The target is a bacterial chorismate mutase.

Target sequence: MIAAIRGAITIEANNEEDIKLATIELVDTIYKENNLVSEEIISLIFSVTKDITAANPAKFFRENFATDIPLFCVQEAEMEKAIPLCIRVIIHCEKTKKQTKHIYLRRAMELRPDLK

Starting nanobody (both chains are numbered sequentially): QVQLQESGGGLVQAGGSLTLSCAVSGLTSSINYMGWFRQAPGKEREFVAAIFGISGATYYTDSVKGRFTISRDNAKNTVFLQMNSLKPEDTAVYYCAARTVPGDSTVRDPEAYDYWGQGTQVTVSS

Computed backbone of the complex, before any changes:
């Protein structure tokens, strides 16, 4: 069965270290909360807001999780009231369970107040 | 209830090595991340190193990069801090800490951690 898991996290400043830590925390949490292993992943897409330019989250995914999973990073469409300094991800995977846990961390929790 | 117990502290000469251990008990779920912090007299606790629960990715404060290594042994639920090339400036009480739920703060922030050990003293003499 094909499933999709979404997540988002924010950083405080546009620098490589903050992007690295945030990317790892977001993906670690998605894996943990969904009992996900890299072999179940078909593909993933990161997006970053325009104000994130210092590094590509895909680099840190490859360094810390898996090197052979198709992945891509795009720039999020610019919106006046969007949350600044935000990294998002969607993960397509094969799962046997119906339910998935979408993960919104730090300021990104404002995107899903219903998940409180 | 999650409990953390540090061990391995002591007195060591400058340039020497020491390994700290943090035994973890009472886990009901996996750990999001663990960290080591240190506190010198009259100073605030400062971040030293962290290790993520799933990926095992590590992160270090600049002053210890290349000298300290954080690692874990999942079979024994133990986290280690290998400290090499020790300096008098490394003298502090060292605390291990754990985060067991998704956080709203970064691994560098002491407020991100739910559980703390009692601390173990490390003294580096010249």
């Amino acid at each position: 069965m094909i499933a999709a898991i979404r997540g988002a996290i924010t950083i405080e400043a546009n620098n490589e270290e903050d992007i690295k830590l945030a990317t790892i925390e977001l993906v670690d949490t998605i894996y943990k909360e969904n009992n996900l292993v890299s072999e179940e992943i078909i593909s993933l897409i990161f997006s970053v807001t325009k104000d994130i330019t210092a590094a590509n989250p895909a680099k840190f995914f490859r360094e810390n999780f898996a090197t052979d999973i198709p992945l891509f990073c795009v720039q999020e469409a610019e919106m006046e009231k969007a949350i600044p300094l935000c990294i998002r991800v969607i993960i397509h995977c094969e799962k046997t369970k119906k339910q998935t846990k979408h993960i919104y961390l730090r300021r990104a929790m404002e995107l899903r107040p219903d998940l409180k | 209830q999650v409990q953390l117990q540090e061990s391995g502290g002591g007195l060591v000469q400058a340039g020497g090595s020491l390994t700290l251990s943090c035994a973890v008990s009472g886990l009901t779920s996996s750990i999001n991340y663990m960290g080591w912090f240190r506190q010198a007299p009259g100073k605030e606790r400062e971040f030293v190193a962290a290790i993520f629960g799933i990926s095992g990715a590590t992160y270090y404060t600049d002053s210890v990069k290349g000298r300290f290594t954080i690692s874990r042994d999942n079979a024994k639920n133990t986290v280690f801090l290998q400290m090499n090339s020790l300096k008098p400036e490394d003298t502090a009480v060292y605390y291990c800490a754990a985060r067991t739920v998704p956080g709203d703060s970064t691994v560098r922030d002491p407020e991100a951690y739910d559980y703390w050990g009692q601390g173990t003293q490390v003294t580096v003499s010249s």

Every structure and binding outcome here comes from prediction, and none from measurement.

## Mutant 1: Y33M, F52S

Replacing Y33 in CDR1 with methionine and F52 in CDR2 with serine brings a large predicted loss against the starting design, the first baseline. No reliable pose emerges. Y33 only grazes target E25, but F52 lies against target L21, I24, E25 and D28, a surface that serine is probably too small to cover.

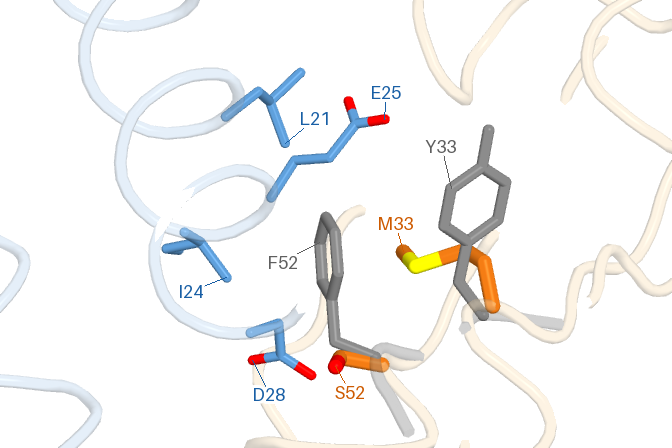
F52S and Y33M overlaid on the baseline pose near L21, I24, E25 and D28, with old side chains gray, new ones orange and target residues blue. The close-ups each come from a single predicted structure, whose polar contacts are dashed; the text follows the consensus of the predictions, so the two can differ.

## Mutant 2: G53Y, D104E

With G53Y in CDR2 and D104E in CDR3, the modelled interface deteriorates. Tyrosine gives up the backbone hydrogen bond from G53 to target D28, while glutamate, like aspartate, only brushes target R106. A new backbone bond from binder S30 to target K32 apparently cannot compensate.

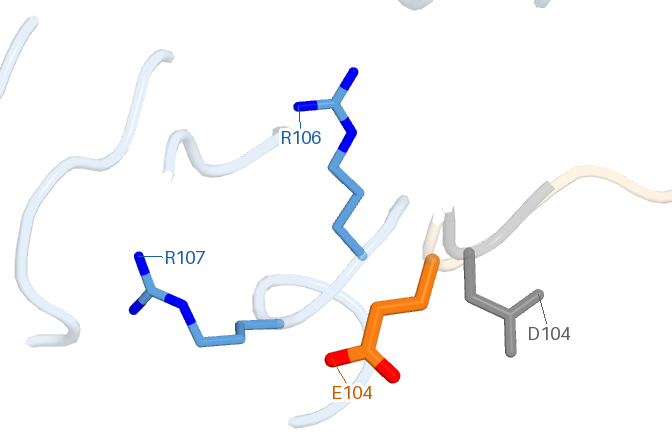
D104E beside target R106 and R107.

## Mutant 3: D104Y, T106S

The CDR3 replacements D104Y and T106S yield a predicted gain and form the new baseline. Tyrosine packs against target R106 and R107, plausibly because an aromatic ring suits arginine's long, flat-tipped side chain. Binder position 106 remains marginal. CDR1 also adjusts: Y33 settles against target E25, and the S29 and I31 backbones take over from N32 in hydrogen bonding to target K32.

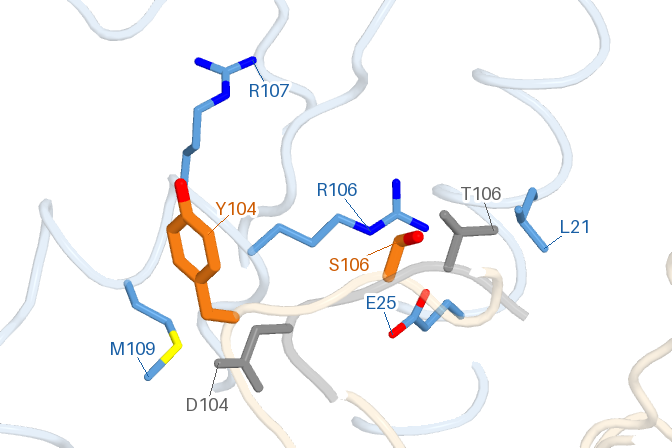
D104Y and T106S with target L21, E25, R106, R107 and M109.

## Mutant 4: G56P, S106Y

A large predicted loss follows G56P in CDR2 and S106Y in CDR3, leaving no dependable pose. Neither original residue makes much contact, so lost interactions do not explain it. Proline may distort the loop, or tyrosine may lack room.

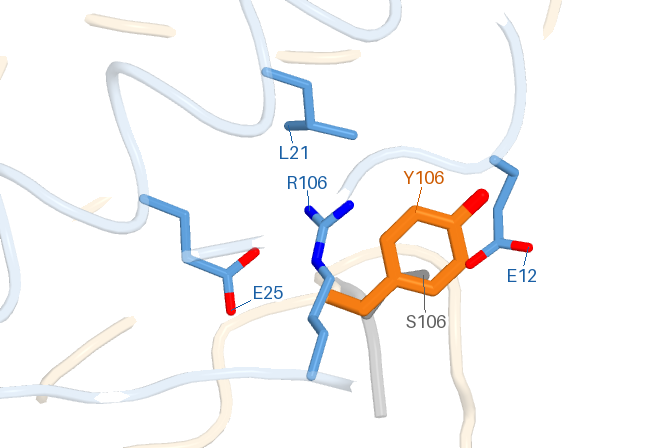
S106Y overlaid on the baseline pose near target L21, E25 and R106.

## Mutant 5: S55E, Y104F, S106Q

Combining S55E in CDR2 with Y104F and S106Q in CDR3 makes the modelled interface deteriorate sharply, and placement becomes uncertain. S55 hydrogen bonds to target D28 through both backbone and side chain, and rests on target F65. Glutamate would put like charges together there, although the CDR3 replacements may contribute.

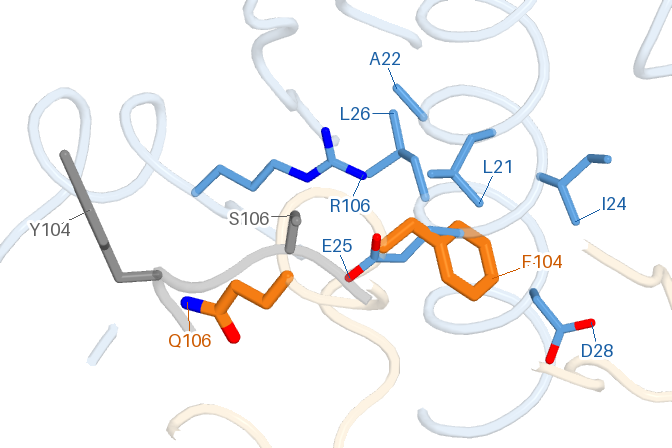
Y104F and S106Q overlaid on the baseline pose near target L21, E25 and R106.

## Mutant 6: S55Y, Y104D

S55Y, paired with the reversion Y104D, produces a large predicted loss. Y55 reaches target Y31 and F65 but forfeits serine's bonds to D28. Aspartate loses the ring's packing on target R106 and R107, and CDR1 lets go of target K32, though binder Y33 gains a bond to D28.

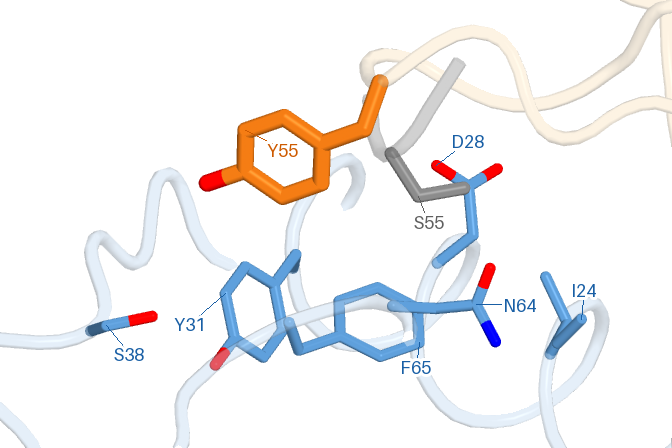
S55Y among target D28, Y31 and F65.

## Mutant 7: S55D, G103N

The modelled interface deteriorates severely with S55D and the CDR3 replacement G103N. No trustworthy pose remains. An acid again stands where serine bonds to target D28, suggesting repulsion. Asparagine might also disturb the backbone hydrogen bond between G103 and target R106.

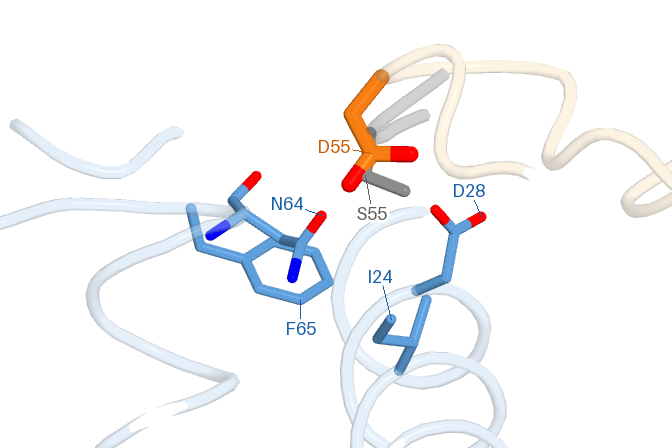
S55D overlaid on the baseline pose near target I24, D28, N64 and F65.

## Mutant 8: I54P, Y59N

I54P and Y59N, both in CDR2, give a large predicted loss and no settled pose. I54 nestles against target D28, Y31 and K32, and its backbone hydrogen bonds to D28. Proline has no amide hydrogen to donate, making it a likely cause. The ring of Y59, which lies on target E17 and L21, is also removed.

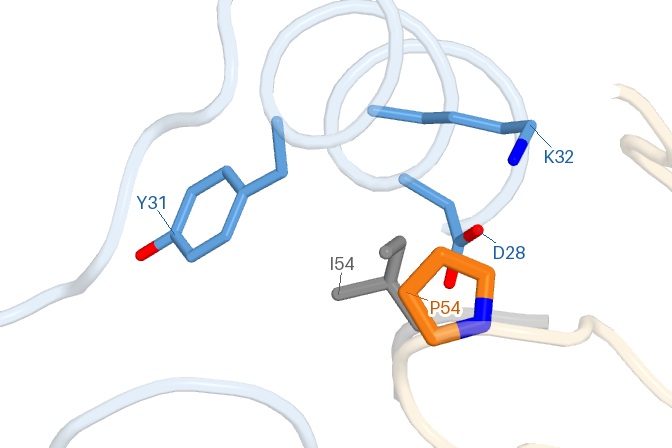
I54P overlaid on the baseline pose near target D28, Y31 and K32.

## Mutant 9: I31V, G103K

For I31V in CDR1 with G103K, the result is a predicted loss. Valine lacks the backbone bond that I31 makes to target K32, whereas lysine keeps the one to target R106. Positive charge near that arginine may be unfavorable, but the contacts leave the cause open.

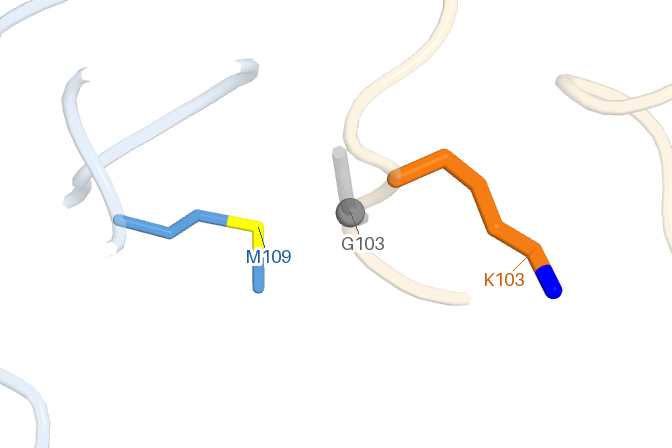
G103K beside target M109.

## Mutant 10: F52D, I54K

When F52D accompanies I54K, the modelled interface deteriorates drastically, with no credible pose. Both replacements exchange a nonpolar packing residue for a charged one. Aspartate would face target E25 and D28, and lysine target K32, so repulsion may compound the lost packing.

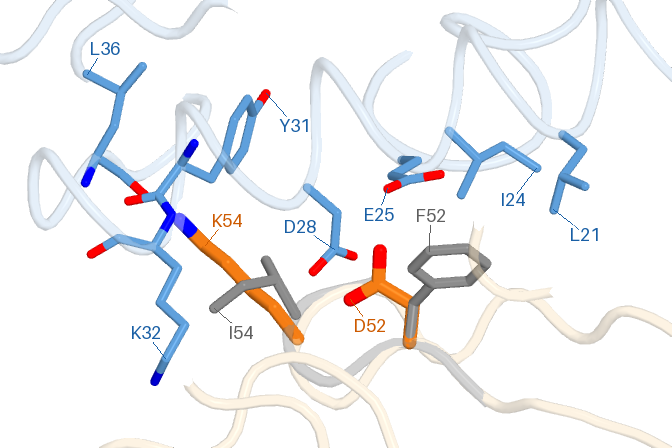
F52D and I54K overlaid on the baseline pose near target L21, I24, E25, D28, Y31 and K32.

## Mutant 11: R99K, P102N, G103S

With R99K, P102N and G103S in CDR3, the modelled interface improves, and this mutant becomes the baseline. Lysine preserves the salt bridge to target E25. Whereas proline rests on target T29, N102 hydrogen bonds to the backbone of target Y104 and R106 and packs against L105 and M109. An amide side chain suits the exposed backbone of a strand edge, which may explain the gain, though no replacement is isolated. Binder R108 adds a salt bridge to target E17, while S103 loses the backbone bond to target R106 and CDR1 loosens its hold on K32.

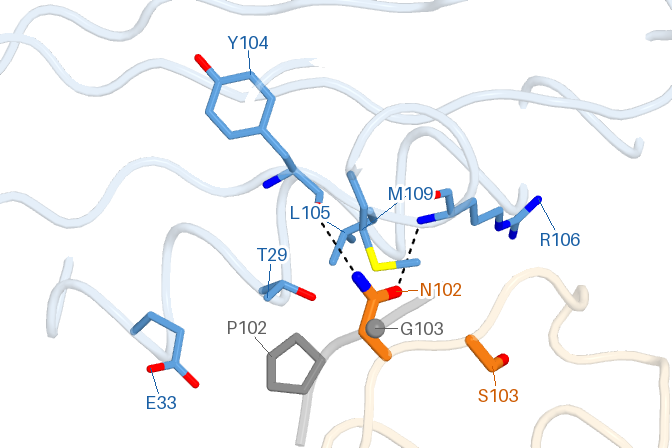
P102N and G103S with target T29, Y104, L105, R106 and M109.

## Mutant 12: I31D, I54Y, N102Y

Together, I31D, I54Y and N102Y incur a large predicted loss. New contacts do form: D31 bonds through its backbone to target K32, Y54 extends to target N35 and L36, and Y102 meets target T29 and E33. However, asparagine's bonds to the target backbone disappear, as do the G53 bond to target D28 and the R108 bridge to target E17. The new contacts seem poor substitutes.

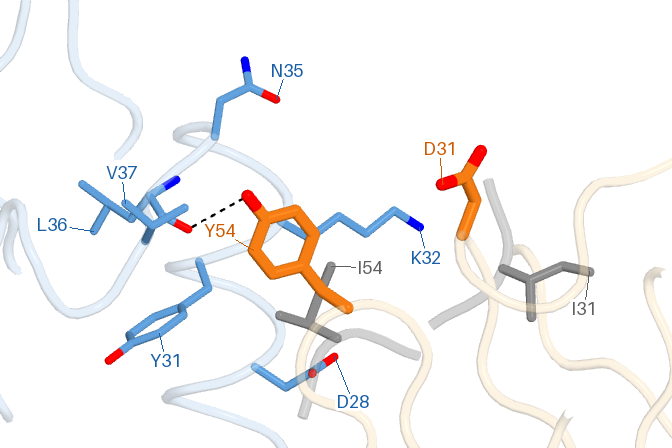
I54Y and I31D near target D28, Y31, K32, N35 and L36.

## Mutant 13: Y33F, N102S

Y33F with N102S causes the modelled interface to deteriorate greatly. Phenylalanine still packs on target E25, but serine only skims target Y104, L105 and M109, apparently too short to reproduce asparagine's bonds. Binder Y59 also loses its hydrogen bond to target E17.

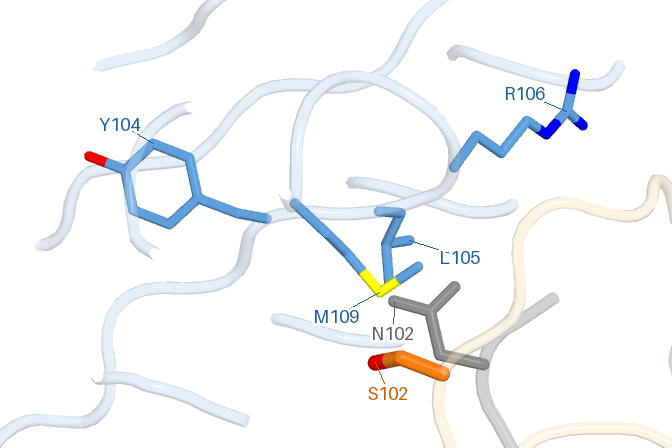
N102S beside target Y104, L105, R106 and M109.

## Mutant 14: Y33F, F52Q, R108N

Another large predicted loss comes from Y33F, F52Q and the CDR3 replacement R108N, which leave the pose unresolved. Glutamine removes the ring lying across target I24, E25 and D28. Neutral asparagine cannot maintain arginine's salt bridges to target E17 and D18. Either change could be responsible, and Y33F is not ruled out.

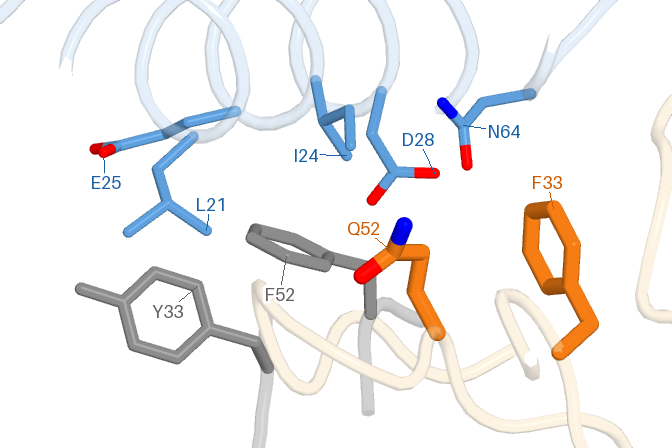
F52Q and Y33F overlaid on the baseline pose near target I24, E25 and D28.

## Mutant 15: G53N, Y59N

The CDR2 pair G53N and Y59N delivers a predicted gain and is carried forward. N59 retains tyrosine's hydrogen bond to target E17 and its packing on L21. N53 loses glycine's backbone bond to target D28, and the S29 bond to target K32 and R108 bridge to target D18 also go, so the contacts do not explain the gain. The tolerance of Y59N here further implicates proline in mutant 8.

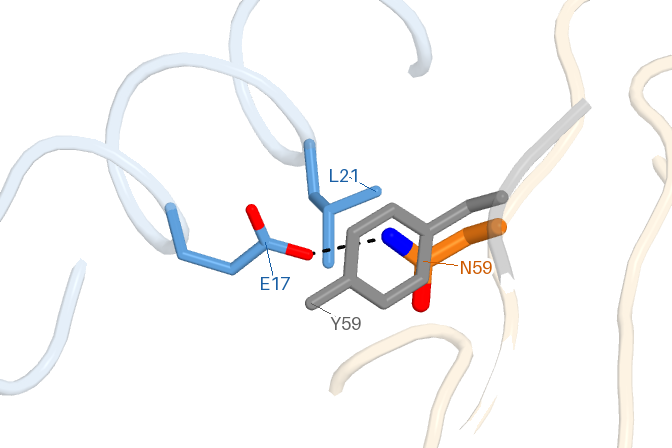
Y59N beside target E17 and L21.

## The design and its target

Mutant 15 is the best overall, a large predicted gain over the start with a confidently modelled interface. It carries G53N, Y59N, R99K, P102N, G103S, D104Y and T106S.

Final sequence: QVQLQESGGGLVQAGGSLTLSCAVSGLTSSINYMGWFRQAPGKEREFVAAIFNISGATNYTDSVKGRFTISRDNAKNTVFLQMNSLKPEDTAVYYCAAKTVNSYSSVRDPEAYDYWGQGTQVTVSS

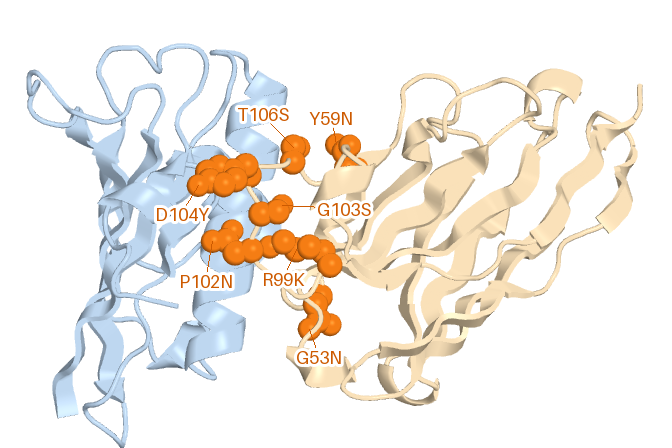
The final complex, with the target pale blue, the binder pale orange and side chains that differ from the start as orange spheres.

The predictions favor a CDR2 fitted to the target helix around D28: an aromatic ring at binder position 52, a nonpolar residue with a free backbone amide at 54, and a small hydroxyl at 55. Position 59 can reach target E17 with either tyrosine or asparagine.

In CDR3, they favor positive charges at 99 and 108, facing target E25 and E17, and valine at 107 against target L21. Asparagine at 102 engages the target backbone, supported by the S103 backbone, which bonds to target R106 in the final model. Tyrosine at 104 covers target R106, R107 and M109.

The replacements to avoid, judged only in combinations, are polar residues at 52, proline or lysine at 54, acids or tyrosine at 55, proline at 56, larger residues at 106, and serine or tyrosine in place of N102.